Biochemist: An arginine sits on a helix of our target, a CheY-like chemotaxis protein from Actinomycetes, next to a stretch of nonpolar side chains.

The target sequence is MAVRCLIVDDSSRFIAAARGLLDGGAVSVVGAATTADDALQKIDELRPDVVLLDIDLGPESGFEVARRLGERVESERAGSERAGSEGAESERAGSGGAGGPRVILISARARADYEDLIAAVPVAGFLGKLELSPAAIIEMVSSC

The starting design, an 88-residue minibinder, is QSEEEYDKKIYSIMEAEVERAVKKGLLSKEDAKIVLDFFRRKFGADPKDIEEFADRLERLKDRLESSKEKDEKTKLLIEFINRLLLVL

How do they meet?

Structural biologist: Every structure and outcome here is a model's prediction, plausible but unconfirmed by measurement. That arginine, Arg13, faces the binder's third helix. The fourth helix lies against the target's Phe14, Ala17, Ala18 and Leu21, while the first reaches target loops around Ala108 and Leu130.

Biochemist: Does replacing the binder's Ala54→Gly/Asn82→Leu compromise binding relative to the start?

Structural biologist: No, it's a predicted improvement, and this variant becomes the current lead. Asn82 lay against the target's Ala17 and Leu21; leucine keeps both and adds Gly20. A nonpolar side chain probably suits that surface better than an amide. Gly54 only grazes the target's Arg13, where alanine rested against it, but the replacements' effects can't be separated.

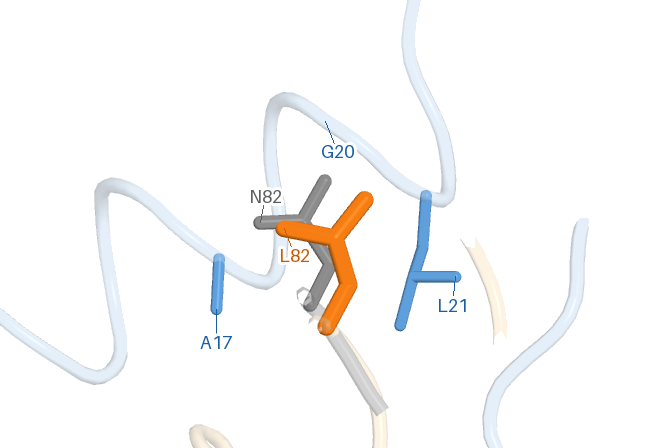
Asn82→Leu beside Ala17, Gly20 and Leu21, with the old side chain gray, the new one orange and target residues blue. In every panel, a dashed line is a polar contact in that particular model; a bond that most other predictions lack is treated as absent in the text.

Biochemist: How's binding affected by Tyr6→Trp/Leu86→Gln?

Structural biologist: Very negatively, in the prediction, and no reliable pose emerges. In the current lead, Tyr6 rests on the target's Ala108 and Arg109, and Leu86 nestles among Phe14, Ala17, Ala18 and Leu21. Burying a polar amide there is probably costly, though the bulkier tryptophan may contribute.

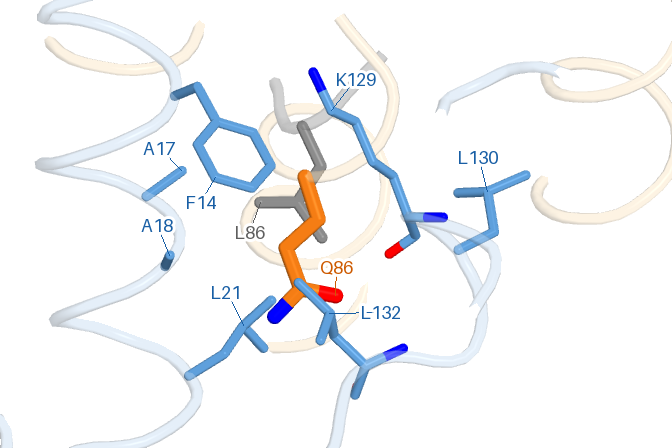
Leu86→Gln, overlaid on the earlier pose, near the target's Phe14, Ala17, Ala18 and Leu21.

Biochemist: Is binding impaired by Leu82→Ile/Leu86→Met?

Structural biologist: Yes, it's predicted to be impaired, and the binder's placement becomes uncertain. Both leucines covered the target helix around Ala17 and Leu21. Their replacements are still hydrophobic, so shape may matter too: isoleucine branches closer to the backbone, and methionine is longer and more flexible.

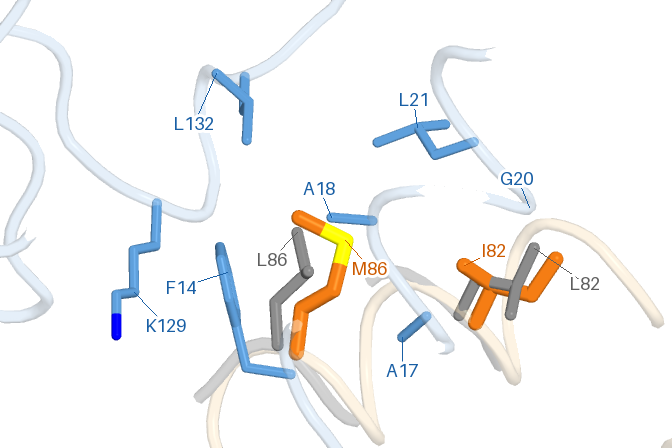
Leu82→Ile/Leu86→Met by the target's Phe14, Ala17, Gly20 and Leu21.

Biochemist: Does Asp55→Glu/Leu86→Asn compromise binding relative to the current lead?

Structural biologist: Yes, severely, according to the model, which finds no convincing arrangement. Asp55 formed a salt bridge with the target's Arg13, and glutamate at least retains the charge. I'd sooner suspect asparagine, which puts a short polar group where Leu86 filled a nonpolar hollow.

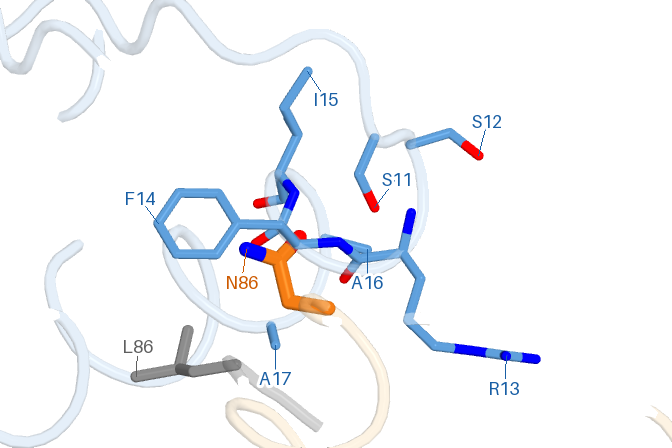
Leu86→Asn, superimposed on the earlier pose, with the target's Arg13, Phe14 and Ala17.

Biochemist: What happens to binding with Tyr6→Leu/Arg83→Thr?

Structural biologist: It's expected to weaken. Leu6 has no lasting contact in place of tyrosine's with the target's Ala108 and Arg109. Arg83 lay along the target's Leu21 and hydrogen-bonded to the backbone of Leu130 and Leu132, whereas threonine merely brushes Leu21 and Leu130. It seems too short to bridge helix and loop.

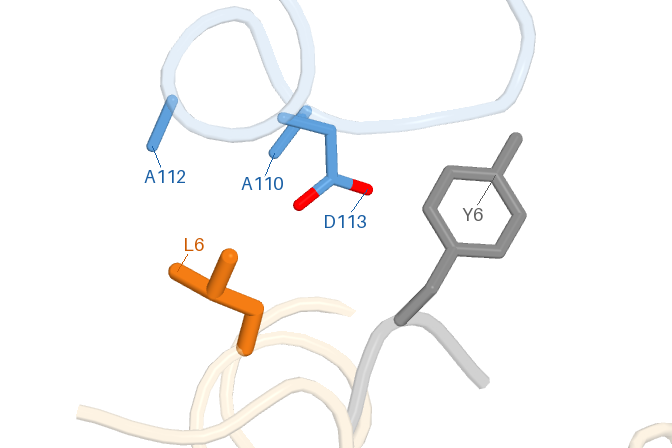
Tyr6→Leu, with the old binder overlaid on the new pose, near the target's Ala110, Ala112 and Asp113.

Biochemist: Is binding impaired by Tyr6→Gln/Lys9→Gly?

Structural biologist: No, predicted binding is roughly preserved, and the current lead stays. Gln6 only skims the target's Arg109 and Asp113, and position 9 has no persistent contact before or after. The tyrosine ring appears dispensable, which points toward Arg83 as the greater loss in the previous variant.

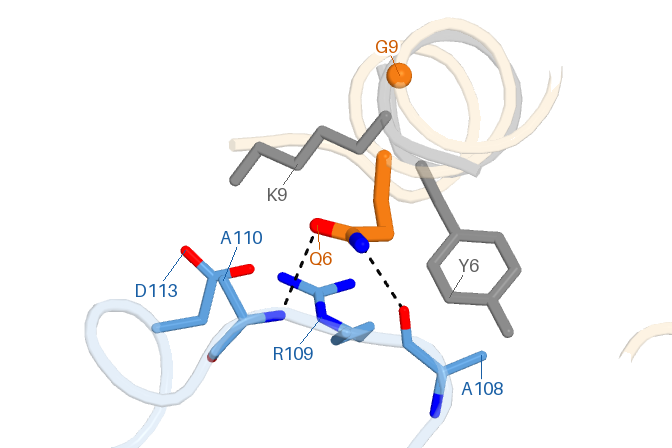
Tyr6→Gln/Lys9→Gly near the target's Ala108, Arg109 and Asp113.

Biochemist: Does Gln1→Leu/Leu86→Gln compromise binding?

Structural biologist: Yes, the predicted loss is large, with no trustworthy pose. Gln1 hardly reached the target's Asp113, so there was little to lose there. Glutamine at 86 has now fared badly with different partners, strengthening the inference that the patch around the target's Phe14 needs a nonpolar occupant.

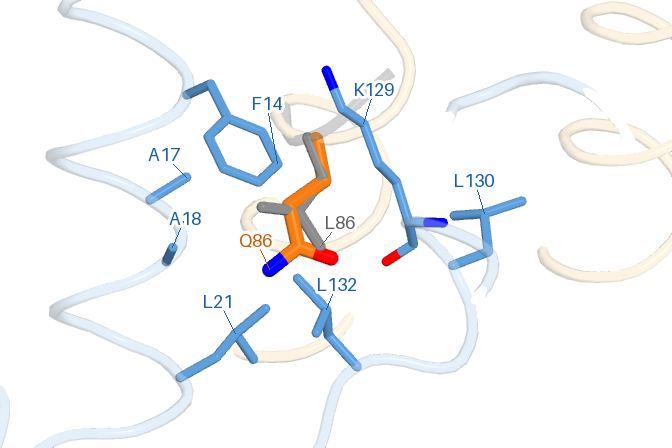
Leu86→Gln, placed on the earlier pose, among the target's Phe14, Ala18, Leu21 and Leu130.

Biochemist: How's binding affected by Gln1→Ile/Leu86→Tyr?

Structural biologist: Very negatively in the model, which can't place the binder with confidence. Position 1 is again peripheral. Tyrosine offers plenty of nonpolar surface, but its rigid ring and hydroxyl may not fit where leucine sat between the target's Phe14 and Leu21.

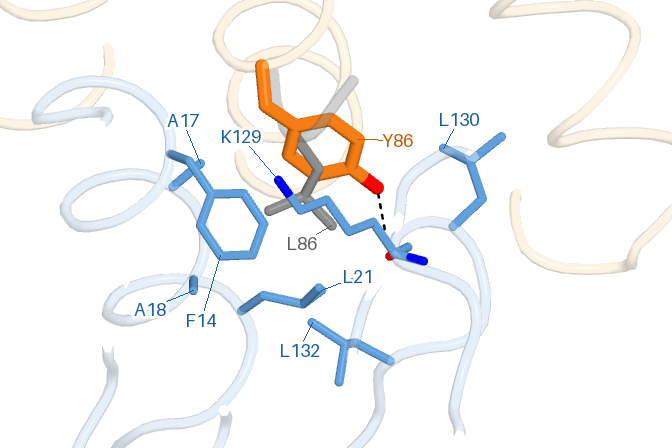
Leu86→Tyr with the target's Phe14, Ala17, Ala18 and Leu21.

Biochemist: Is binding impaired by Asp55→Thr/Glu58→Leu?

Structural biologist: Yes, heavily impaired in the prediction, and the pose is unresolved. Asp55 and Glu58 each formed a salt bridge with the target's Arg13. Neither threonine nor leucine can balance its positive charge, which likely explains the loss, although I can't say which acid matters more.

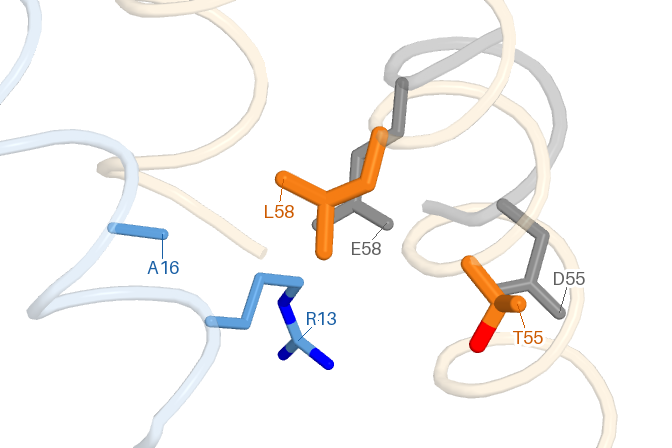
Asp55→Thr/Glu58→Leu beside the target's Arg13 and Ala16.

Biochemist: Does Gln1→Tyr/Arg83→Leu compromise binding?

Structural biologist: Yes, the model expects weaker binding. Tyr1 gives up a marginal contact with the target's Asp113. Leu83 still lies against the target's Leu21 but cannot make arginine's hydrogen bonds to the backbone of Leu130 and Leu132. That suggests arginine's polar tip matters beyond the packing of its stem.

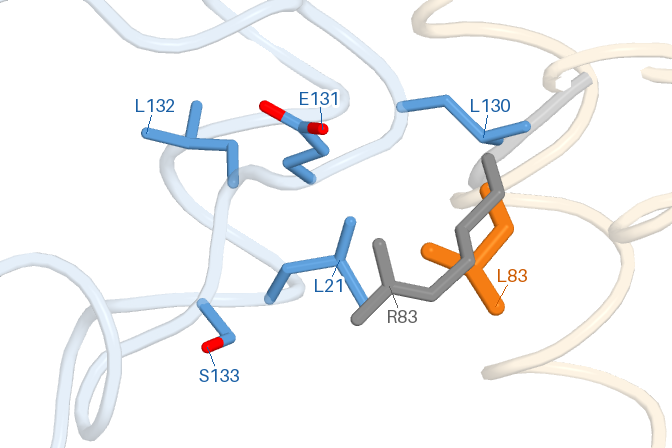
Arg83→Leu near the target's Leu21 and the loop from Leu130 to Ser133.

Biochemist: How does binding respond to Ile10→Leu/Leu85→Ala?

Structural biologist: Negatively, by prediction, and the docking becomes uncertain. Ile10 had only a glancing contact with the target's Ala108, while Leu85 leaned on Arg13. Alanine probably covers less of that arginine's hydrocarbon stem, though either replacement could also disturb the binder's own packing.

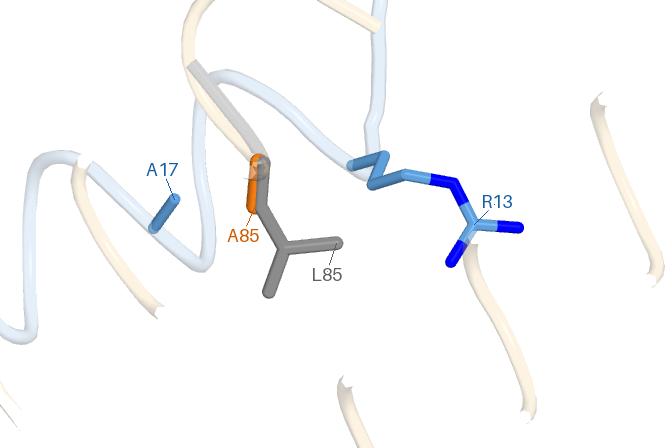
Leu85→Ala next to the target's Arg13 and Ala17.

Biochemist: Is binding impaired by Glu51→Gln/Arg83→Phe?

Structural biologist: Yes, it's predicted to suffer greatly, with no dependable pose. Glutamine lacks the charge behind Glu51's salt bridge to the target's Arg13, and phenylalanine cannot donate Arg83's hydrogen bonds to the target's loop. Either loss could be responsible, or both.

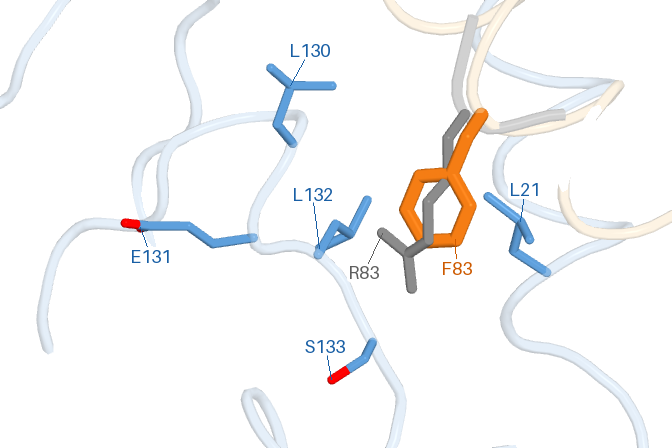
Arg83→Phe by the target's Leu21, Leu130 and Leu132.

Biochemist: Does Ser2→Thr/Ile10→Phe compromise binding?

Structural biologist: No, it's a predicted improvement, and both replacements carry forward into the current lead. Position 2 has no stable target contact either way, and Phe10 grazes the target's Ala108 much as isoleucine did. Elsewhere, the binder's Val87 now rests on the target's Lys129. The larger ring may shift how the helices sit, but the local contacts don't explain the gain.

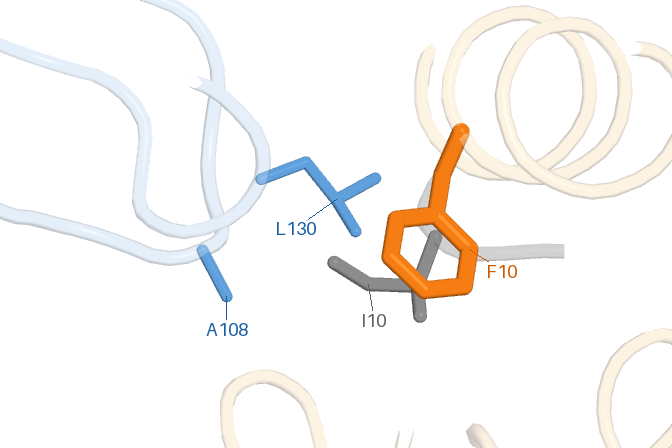
Ile10→Phe near the target's Ala108 and Leu130.

Biochemist: How's binding affected by Glu51→Asp/Leu82→Gly?

Structural biologist: Very negatively, the model suggests. Asp51 keeps the salt bridge to the target's Arg13 and adds a hydrogen bond involving the backbone. Gly82, however, scarcely meets the target's Ala17 and loses Gly20 and Leu21, while the binder's Arg83 also slips off Leu21. Removing leucine is the likelier cause, particularly as glycine can loosen a helix.

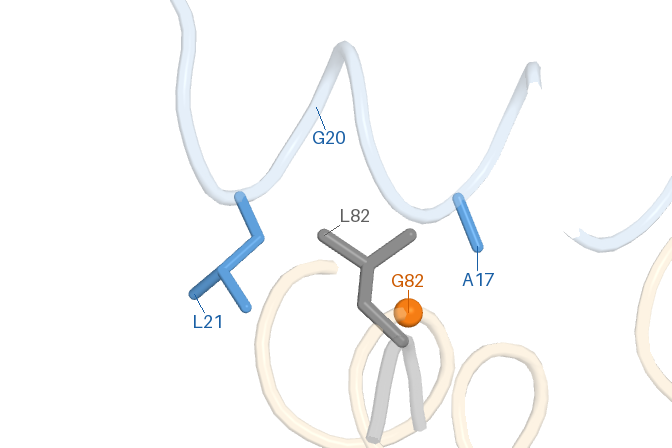
Leu82→Gly opposite the target's Ala17, Gly20 and Leu21.

Biochemist: Is binding impaired by Ile50→Phe/Leu82→Met?

Structural biologist: Yes, sharply in the prediction, leaving no credible pose. Ile50 was only just in touch with the target's Arg13, and a ring there might crowd the binder itself. Methionine may also fit the target's Ala17, Gly20 and Leu21 less snugly than leucine. I can't divide the effect between them.

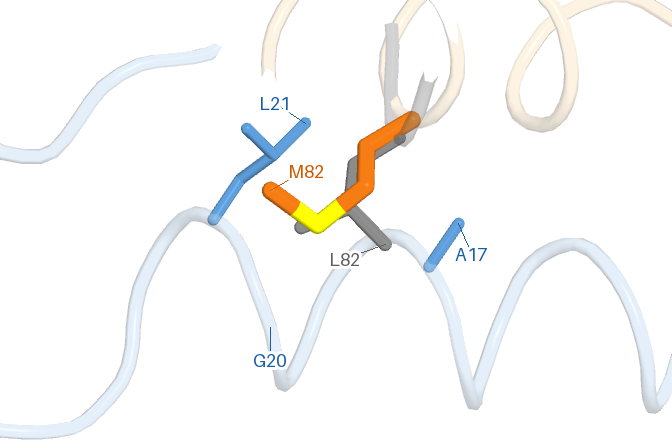
Leu82→Met with the target's Ala17, Gly20 and Leu21.

Biochemist: Does Tyr6→Arg/Asp7→Tyr compromise binding?

Structural biologist: No, the model favors it, and it becomes the current lead. Tyr6 lay against the target's Ala108 and Arg109 and, in the preceding lead, hydrogen-bonded to their backbone. Arg6 instead rests on the target's Arg109 and Asp113, whose negative charge may offset the repulsion between the arginines. Position 7 makes no sustained target contact before or after. The binder's Phe10 settles onto the target's Ala108 and its Leu86 reaches Lys129, while its Ile13 leaves Leu130. That repacking may help, but neither replacement can take sole credit.

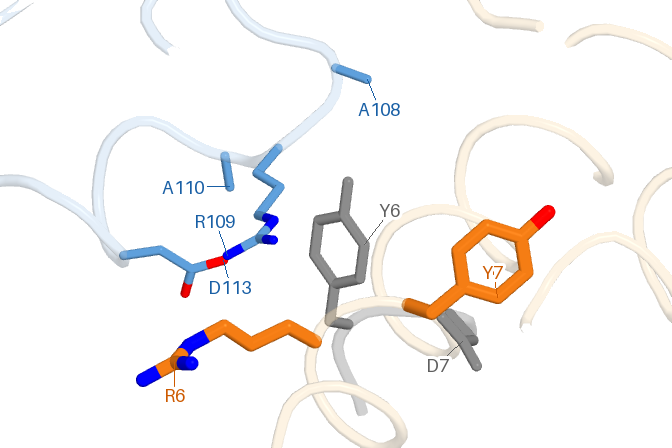
Tyr6→Arg/Asp7→Tyr near the target's Ala108, Arg109 and Asp113.

Biochemist: Which design comes out best overall?

Structural biologist: That last variant, carrying Ser2→Thr/Tyr6→Arg/Asp7→Tyr/Ile10→Phe/Ala54→Gly/Asn82→Leu. It is predicted to bind far better than the start, with a confidently modelled interface.

Its sequence is QTEEERYKKFYSIMEAEVERAVKKGLLSKEDAKIVLDFFRRKFGADPKDIEEFGDRLERLKDRLESSKEKDEKTKLLIEFILRLLLVL

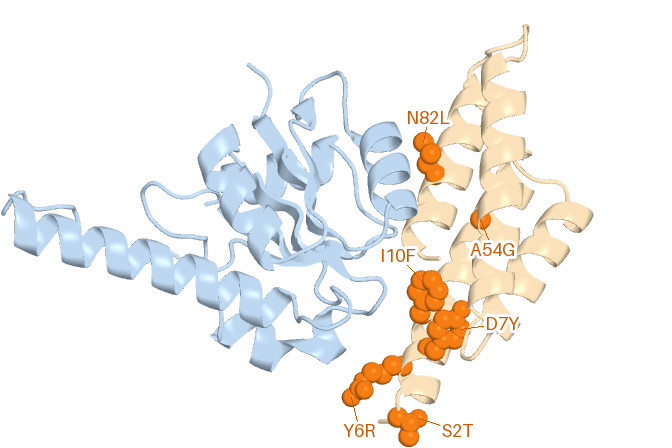
The whole final complex, with the target pale blue, the binder pale orange and side chains that differ from the start as orange spheres.

Biochemist: So what does this target want from a binder?

Structural biologist: The predictions favor a closely fitted nonpolar center on the fourth helix. Leu86 sits among the target's Phe14, Ala17, Ala18 and Leu21, Leu82 covers Ala17, Gly20 and Leu21, and Val87 meets Lys129 and Leu130. Between those leucines, position 83 favors arginine, which can lie along the target's Leu21 and hydrogen-bond to the loop backbone.

The target's Arg13 is best met by acids at binder positions 51, 55 and 58, with Leu85 against it. The first helix seems more adaptable. In the final model, its Phe10 covers the target's Ala108 and Leu130, Met14 adds to the contact with Leu130, Glu3 pairs with Arg109, and Lys9 with Asp113, with Arg6 lying against both charged target residues.

Since replacements came in pairs, the individual preferences remain inferences. Still, the predictions argue against polar or aromatic side chains at 86, swapping either central leucine even for a similar hydrophobic residue, shrinking 82 or 85, losing the hydrogen bonds from 83, and neutralizing the acids around the target's Arg13.